A protein surface that mixes greasy side chains with charged ones sets a binder an awkward chemical problem. It has to cover the hydrocarbon while offering polar groups something in return for the water they lose. The site here, on a Pedobacter protein containing an RNA polymerase alpha subunit C-terminal domain, was of that kind: a mostly helical patch with leucine, valine and tyrosine close to glutamates and exposed backbone.

The target sequence was: MKKDFPEELMHLPLETLKLSPKLKAVAEMHGFFSLADIARLDTQELEKRMGFSLHLIYEYVNFMEENGLGKYVDPA

The starting binder was this nanobody: QVQLVESGGGLVQAGGSLRLSCAASGSTFGVYKKGWYRQAPGKQRELVAAIFRRGFKFYADSVKGRFTISRDNAKNTVYLQMNSLKPGDTAVYYCNLVQRIYDVNYEYWGQGTQVTVSS

The two are predicted to dock like this:
Amino acid sequence: MKKDFPEELMHLPLETLKLSPKLKAVAEMHGFFSLADIARLDTQELEKRMGFSLHLIYEYVNFMEENGLGKYVDPA
Amino acid sequence: QVQLVESGGGLVQAGGSLRLSCAASGSTFGVYKKGWYRQAPGKQRELVAAIFRRGFKFYADSVKGRFTISRDNAKNTVYLQMNSLKPGDTAVYYCNLVQRIYDVNYEYWGQGTQVTVSS
Repeated sequence: MKKDFPEELMHLPLETLKLSPKLKAVAEMHGFFSLADIARLDTQELEKRMGFSLHLIYEYVNFMEENGLGKYVDPA
Repeated sequence: QVQLVESGGGLVQAGGSLRLSCAASGSTFGVYKKGWYRQAPGKQRELVAAIFRRGFKFYADSVKGRFTISRDNAKNTVYLQMNSLKPGDTAVYYCNLVQRIYDVNYEYWGQGTQVTVSS
């Protein structure tokens, strides 16, 4: 089931965001092209995906928090 | 203004355990990312563990599986449980609280607590 994310930033191509090249490459490997794609998984599920090291998940969560999107990370 | 006080450091034999605490004064403890860093003599301060507002926990490779970060928002306290300690864990340990969102940038550091692991 697809989640609705009203913020435009959630739907921008990851390529356009200020994220590390490695995070972008690992996300693309899994078919994640926007923050919305990544946010459909909680962080425990992300840890199980090949290439999503704790360092990359740290970067992703930090970016979400810095942009007011932290509510979509591991939602209640 | 937030003040941070670390405690729980000390001398311990290799293989032992210590529990560090970091008590924060001030309001809104729950909005911060909480982190533990360490600095050994002659080395740069390094991130050891962090817990994000939503609960995601990060560990440096060198401590993963041995250290556990946790928090008690009601007590305004973040903890670092350190098990299976090694001489290489010897350092001054600092806690910090960080809030970076939009143009807001608050960062607070404690004074540090010494951890010494003897062989």

Residues are numbered sequentially along each chain, with no antibody scheme. All structures and outcomes here were computed from predicted interfaces, and none was measured.

In the starting model, the binder's CDR2 residues Phe52, Phe56 and Phe58 lay around the target's Tyr58, while Lys33 in CDR1 hydrogen-bonded to that tyrosine and to the target's Asn62. The binder's Arg53, Arg54 and CDR3 loop met the target stretch from Glu65 to Val73. Each round mutated the best design so far, the template, and was compared with it.

The first round tried V98K, and the variant looked like neither a better nor a worse binder than the template in prediction. This CDR3 position made no lasting contact as valine or lysine, so the new charge had no target partner. The binder's Arg54 slipped off the target's Gly70 at no apparent cost. The mutation was not kept.

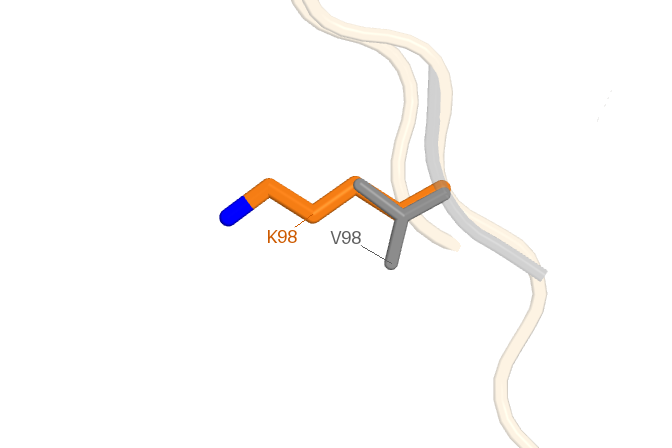
V98K, with the old side chain in gray and the new in orange; target residues, blue in these close-ups, are too distant to appear. In every panel, a dashed line is a polar contact in that particular model; the text counts only contacts that most of the models share.

With F58Q, predicted affinity fell far below the template's. The binder's Phe58 had rested against the target's Leu54, His55 and Tyr58, and the glutamine variant could not be placed reliably on the target. A polar amide was probably a poor substitute for a broad ring on this largely nonpolar surface.

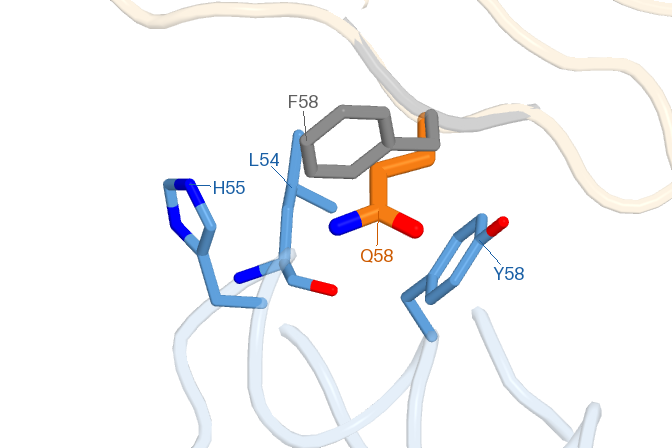
F58Q laid onto the template's pose, beside target Leu54, His55 and Tyr58.

R54D was modelled to bind much less strongly than the template. The binder's Arg54 had lain along the target's Gly70 and Lys71 and hydrogen-bonded to the backbone of Val73. No dependable arrangement emerged with aspartate, which is short, cannot donate that bond, and may have been repelled by the target's nearby Glu65 and Asp74.

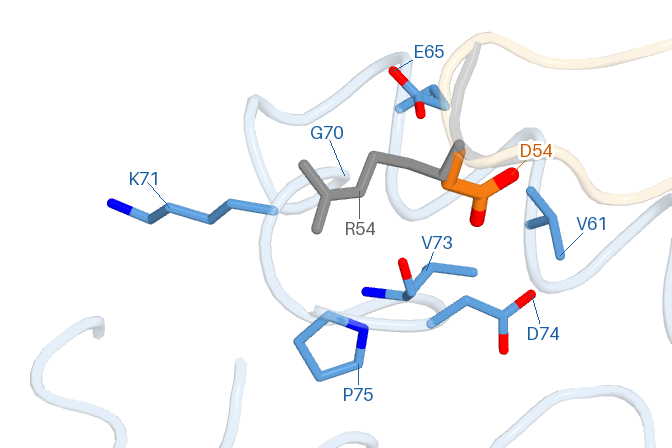
R54D laid onto the template's pose, with target Glu65, Gly70, Lys71, Val73 and Asp74.

At the same position, R54S was predicted to bind more weakly than the template. Ser54 touched the target's Val73 and made a hydrogen bond involving backbone to Glu65, but the arginine's contacts were gone. The binder's Arg53 also lost its salt bridge to Glu65, and Tyr102 left Gly68. New contacts from the binder's Phe52 to Glu65 and Arg100 to Glu66 did not compensate. Both substitutions suggested that position 54 benefited from arginine's reach and charge.

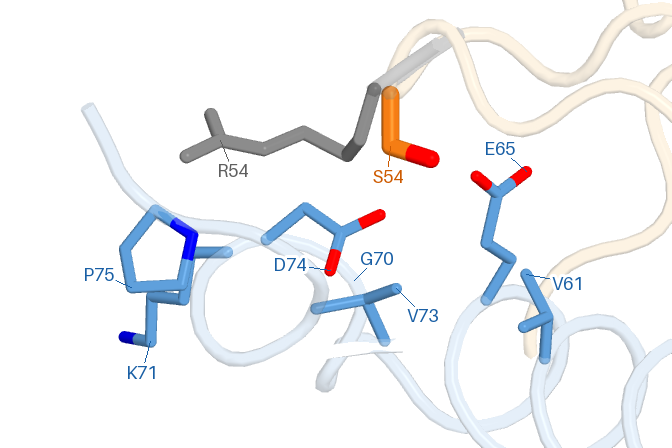
R54S among target residues including Glu65, Gly70, Lys71 and Val73.

F52P/R53N/F58Y came out as a far weaker predicted hit, with no trustworthy docking. It removed the binder's ring against the target's Tyr58, Val61 and Asn62, took away the charge paired with Glu65, and added a hydroxyl near Leu54 and His55. Proline may also have distorted CDR2, but the blame could not be divided.

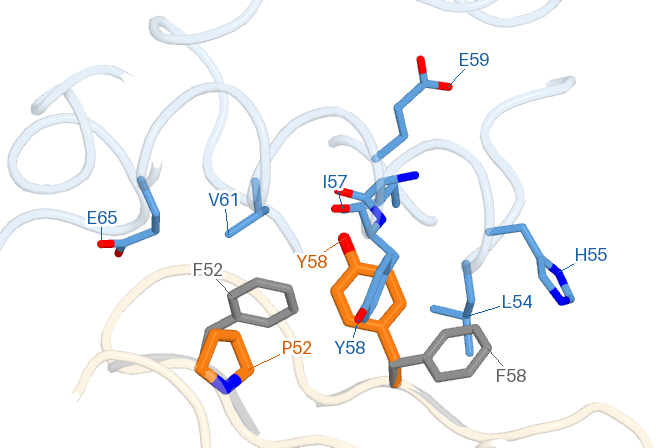
F52P and F58Y laid onto the template's pose, near target Leu54, His55, Tyr58 and Val61.

F56Q/F58Y/Y102F appeared to make the binder much less potent, and the modelling again failed to settle on a complex. The binder's Phe56 had nestled among the target's Thr43, Leu54, Ile57, Tyr58 and Val61, an unpromising home for glutamine. Tyr102 had bonded to the target's Glu66 through backbone atoms, which phenylalanine retains. That pointed toward the CDR2 mutations, though none was isolated.

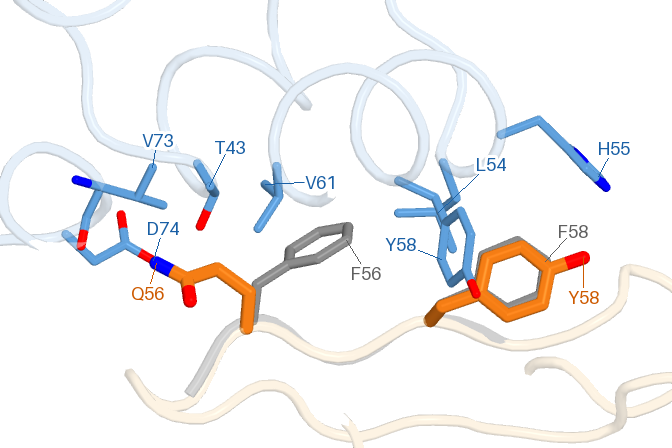
F56Q and F58Y laid onto the template's pose, with target Thr43, Leu54, His55, Tyr58 and Val61.

The R100K variant looked like a better binder in prediction. In CDR3, Arg100 had only grazed the target's Glu65 and Glu66, whereas Lys100 lay against Glu66 and formed a salt bridge with it. The charge was unchanged, so the shorter side chain probably just placed it better in this loop arrangement. The binder's Arg54 let go of the target's Gly70, and R100K became the template.

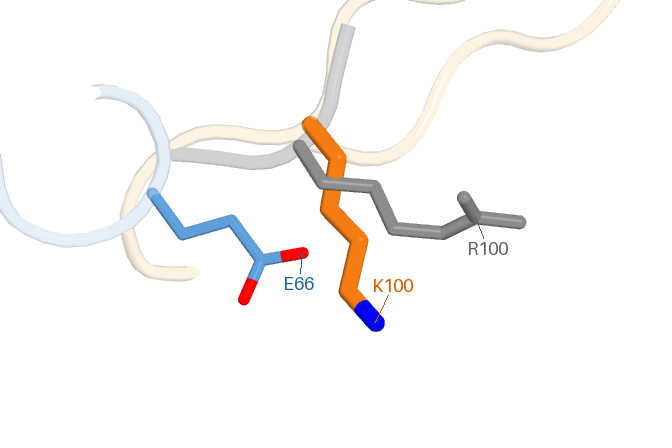
R100K beside target Glu66.

With Y32F, computed affinity roughly matched the new template's. Neither ring at this CDR1 position held a steady contact with the target, so removing the hydroxyl changed little. The template kept its tyrosine.

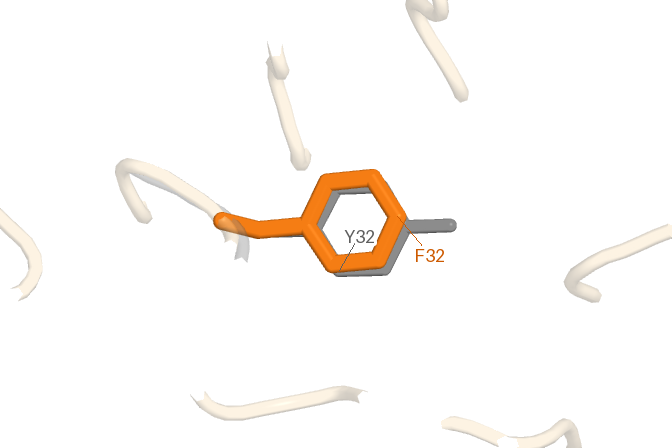
Y32F, with no target residue near enough to draw.

Y32F/V98K/K100R was predicted to bind far less strongly than the template. The binder's residues 32 and 98 stayed off the target, and Arg100 touched Glu66 without the lysine's salt bridge. Although the binder's Phe52 gained contact with Glu65, Arg54 lost its bond to the Val73 backbone, Ile101 left Gly68, and Tyr102 lost its backbone bond to Glu66. This whole edge of the interface seemed to loosen, even though Y32F and V98K had each been harmless alone.

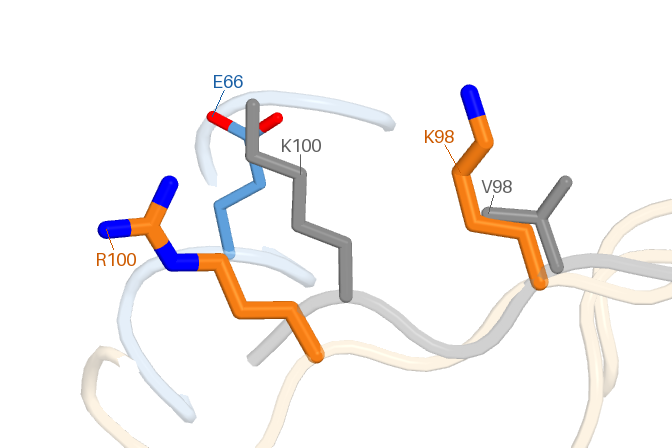
V98K and K100R, with target Glu66.

Set against the template, R53S was the weaker binder by prediction. The binder's Arg53 had leaned on the target's Glu65 and formed a salt bridge with it, while serine offered just a hydrogen bond. Keeping a polar link was apparently not enough to replace the charge pairing and the long side chain.

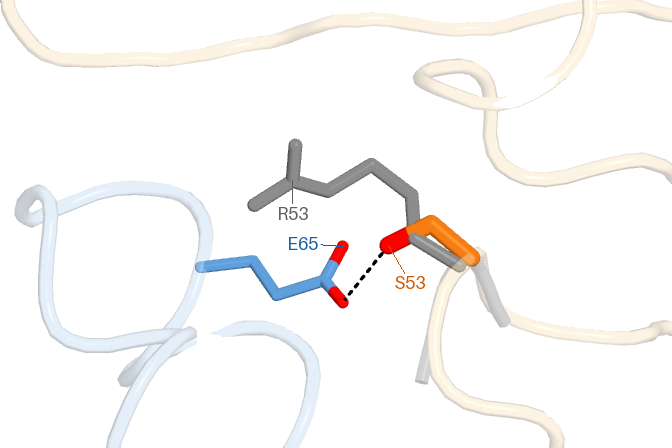
R53S beside target Glu65.

R53N/K57Y/F58M was a much weaker hit in the modelling, and no credible complex emerged. The binder's Lys57 had only brushed the target's Leu54, so the likelier causes were the lost charge opposite Glu65 and the exchange of a rigid ring for flexible methionine at Leu54, His55 and Tyr58. Their shares could not be separated.

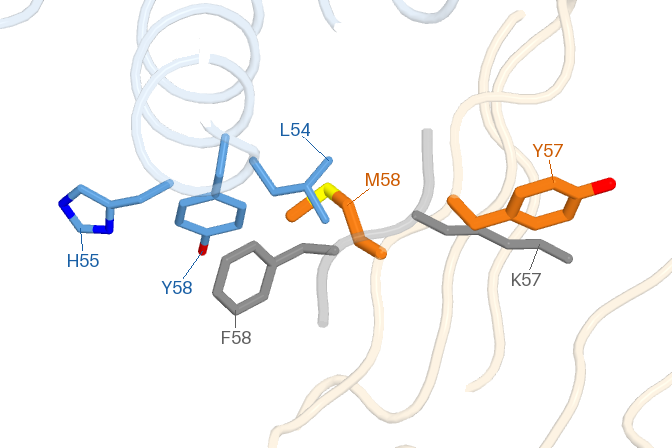
K57Y and F58M, with target Leu54, His55 and Tyr58.

F29S/Y32F/K100R was predicted to make the binder far more potent. The binder's Phe32 now lay against the target's Glu65 and Glu66, and Lys33 settled more closely on Tyr58. Arg100 traded the lysine's salt bridge for a hydrogen bond to the Glu66 backbone and contact with Asn67 and Gly68. The binder's Asn105 also met Glu66 and bonded to its backbone, while Ile101 and Tyr102 gave up their holds on this stretch.

The other two mutations had fared very differently alongside V98K, so it is tempting to think that removing the bulky Phe29 let the loops rearrange. But position 29 held no steady target contact before or after, and F29S was never tried alone. The three were carried forward together as the template.

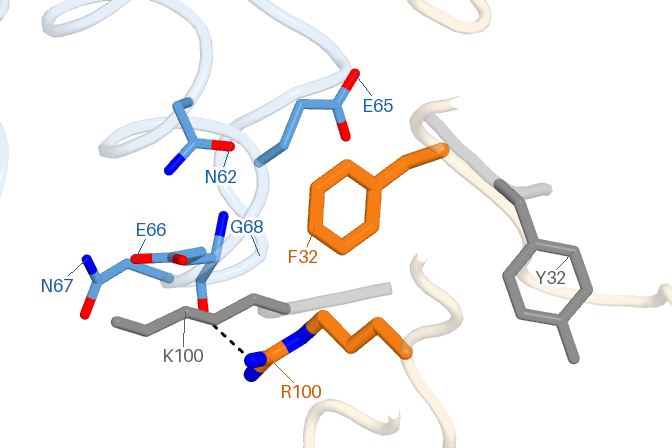
Y32F and K100R, with the previous binder laid onto the new pose, near target Glu65, Glu66, Asn67 and Gly68.

The F32Y/K34R/D103G variant looked about as good as this template in prediction. Tyr32 covered the target's Glu65 and Glu66 just as phenylalanine had, suggesting that either ring could serve, and the binder's positions 34 and 103 stayed clear of the target. The binder's Phe52 picked up Glu65 while Asn105 lay less snugly on Glu66. The template stood.

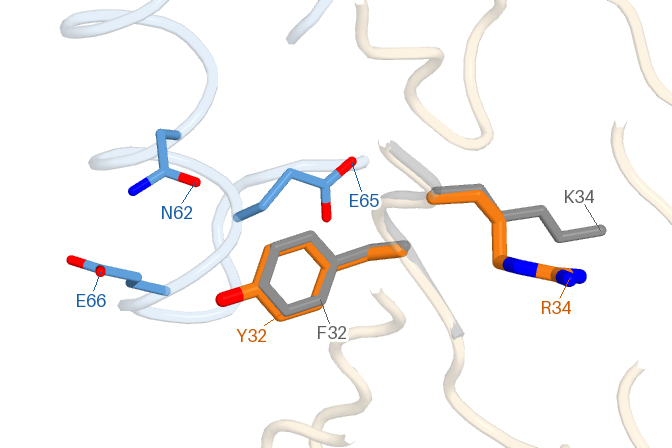
F32Y and K34R, with target Asn62, Glu65 and Glu66.

With F52I/F58L/Y59F, expected affinity dropped steeply, and the binder's placement became unreliable. Its Tyr59 had scarcely reached the target's Leu54, but Phe52 and Phe58 had both pressed against the target's Tyr58. Their replacements were still hydrophobic, hinting that greasiness alone was insufficient, although the mutations were only assessed as a group.

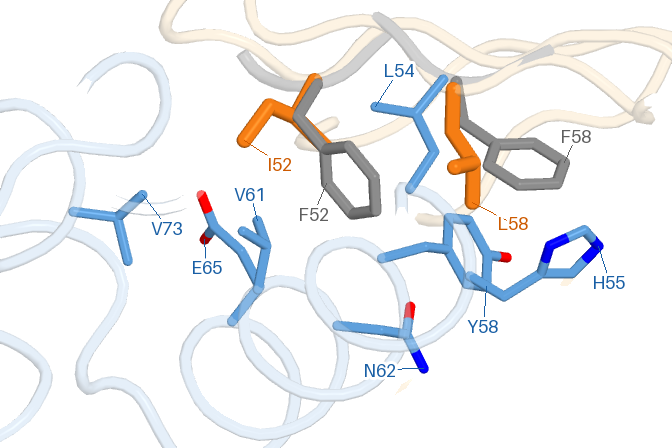
F52I and F58L laid onto the template's pose, with target Leu54, His55, Tyr58, Val61 and Asn62.

Y59I was modelled to bind about as strongly as the template. Either side chain at this CDR2 position only skimmed the target's Leu54, and the binder's framework Lys64 drifted off that leucine without evident penalty. This rim position seemed tolerant, but the mutation was not adopted.

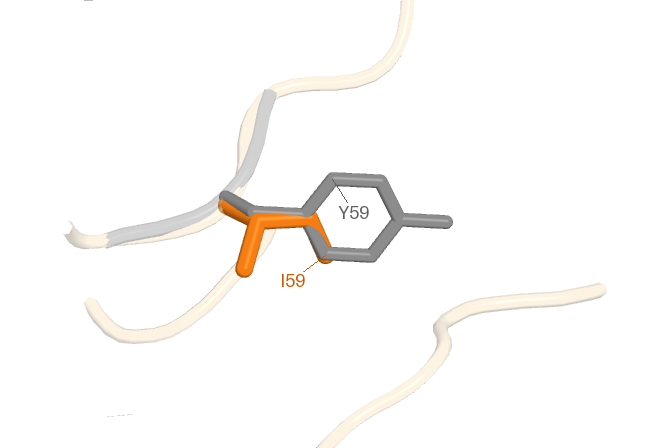
Y59I, with no target residue close enough to show.

F52A/F58Q/R100I was predicted to bind far more weakly and gave no convincing complex. It stripped away two of the binder's rings around the target's Tyr58, along with the arginine that bonded to the Glu66 backbone. F58Q alone had been very damaging earlier, so this round revealed little about the other two mutations.

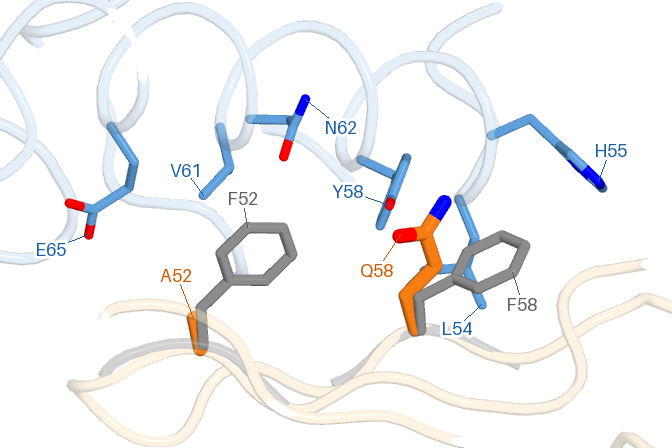
F52A and F58Q laid onto the template's pose, near target Leu54, His55, Tyr58, Val61 and Asn62.

F58L was a far weaker predicted hit than the template. The binder's Leu58 still touched the target's Leu54, His55 and Tyr58, while Lys64 lost Leu54 and Phe52 gained Glu65. Those small shifts hardly explain so large a drop. Perhaps leucine reached the same neighbours without covering them as a flat aromatic face did.

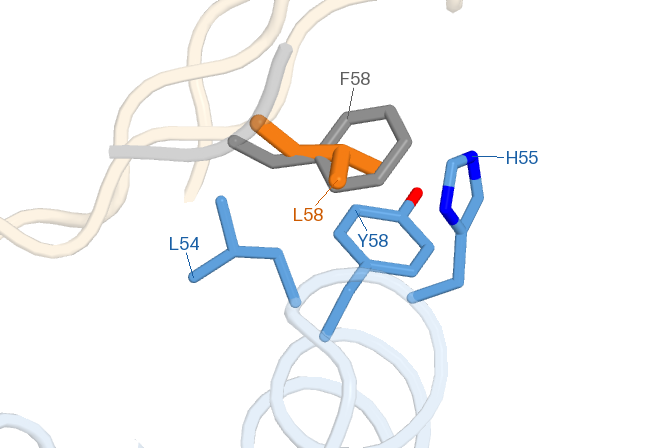
F58L against target Leu54, His55 and Tyr58.

The best design overall was the template made by F29S/Y32F/K100R. Since position 100 had returned to arginine, it differed from the start only by F29S/Y32F, yet it was predicted to bind far better, with a confidently modelled interface.

Its sequence was: QVQLVESGGGLVQAGGSLRLSCAASGSTSGVFKKGWYRQAPGKQRELVAAIFRRGFKFYADSVKGRFTISRDNAKNTVYLQMNSLKPGDTAVYYCNLVQRIYDVNYEYWGQGTQVTVSS

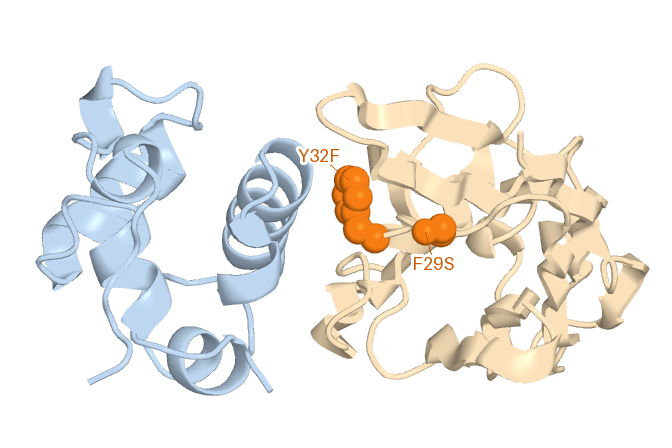
The final complex, with the target in pale blue, the binder in pale orange and the side chains that differ from the start as orange spheres.

For this target, the predictions favored an aromatic core of binder Phe52, Phe56 and Phe58 around the target's Tyr58 and its neighbours Leu54 and Val61, flanked by the binder's Leu47 and hydrogen-bonding Lys33. The evidence was firmest for Phe58, where both glutamine and leucine did badly alone. The other two rings were only ever changed together with it.

Along the polar edge, the predictions favored long, positive side chains at binder positions 53 and 54, although Arg53's salt bridge was no longer a clear feature of the final model. They also favored a phenylalanine or tyrosine at binder position 32 over the target's Glu65 and Glu66, with the binder's Arg100 and Asn105 bonding to the Glu66 backbone. That arrangement appeared with serine at position 29, and in the earlier one lysine had suited position 100 better. By these predictions, the things to avoid were giving up the core rings, shortening the CDR2 arginines, putting an acid at binder position 54, and assuming that mutations harmless alone would stay harmless together.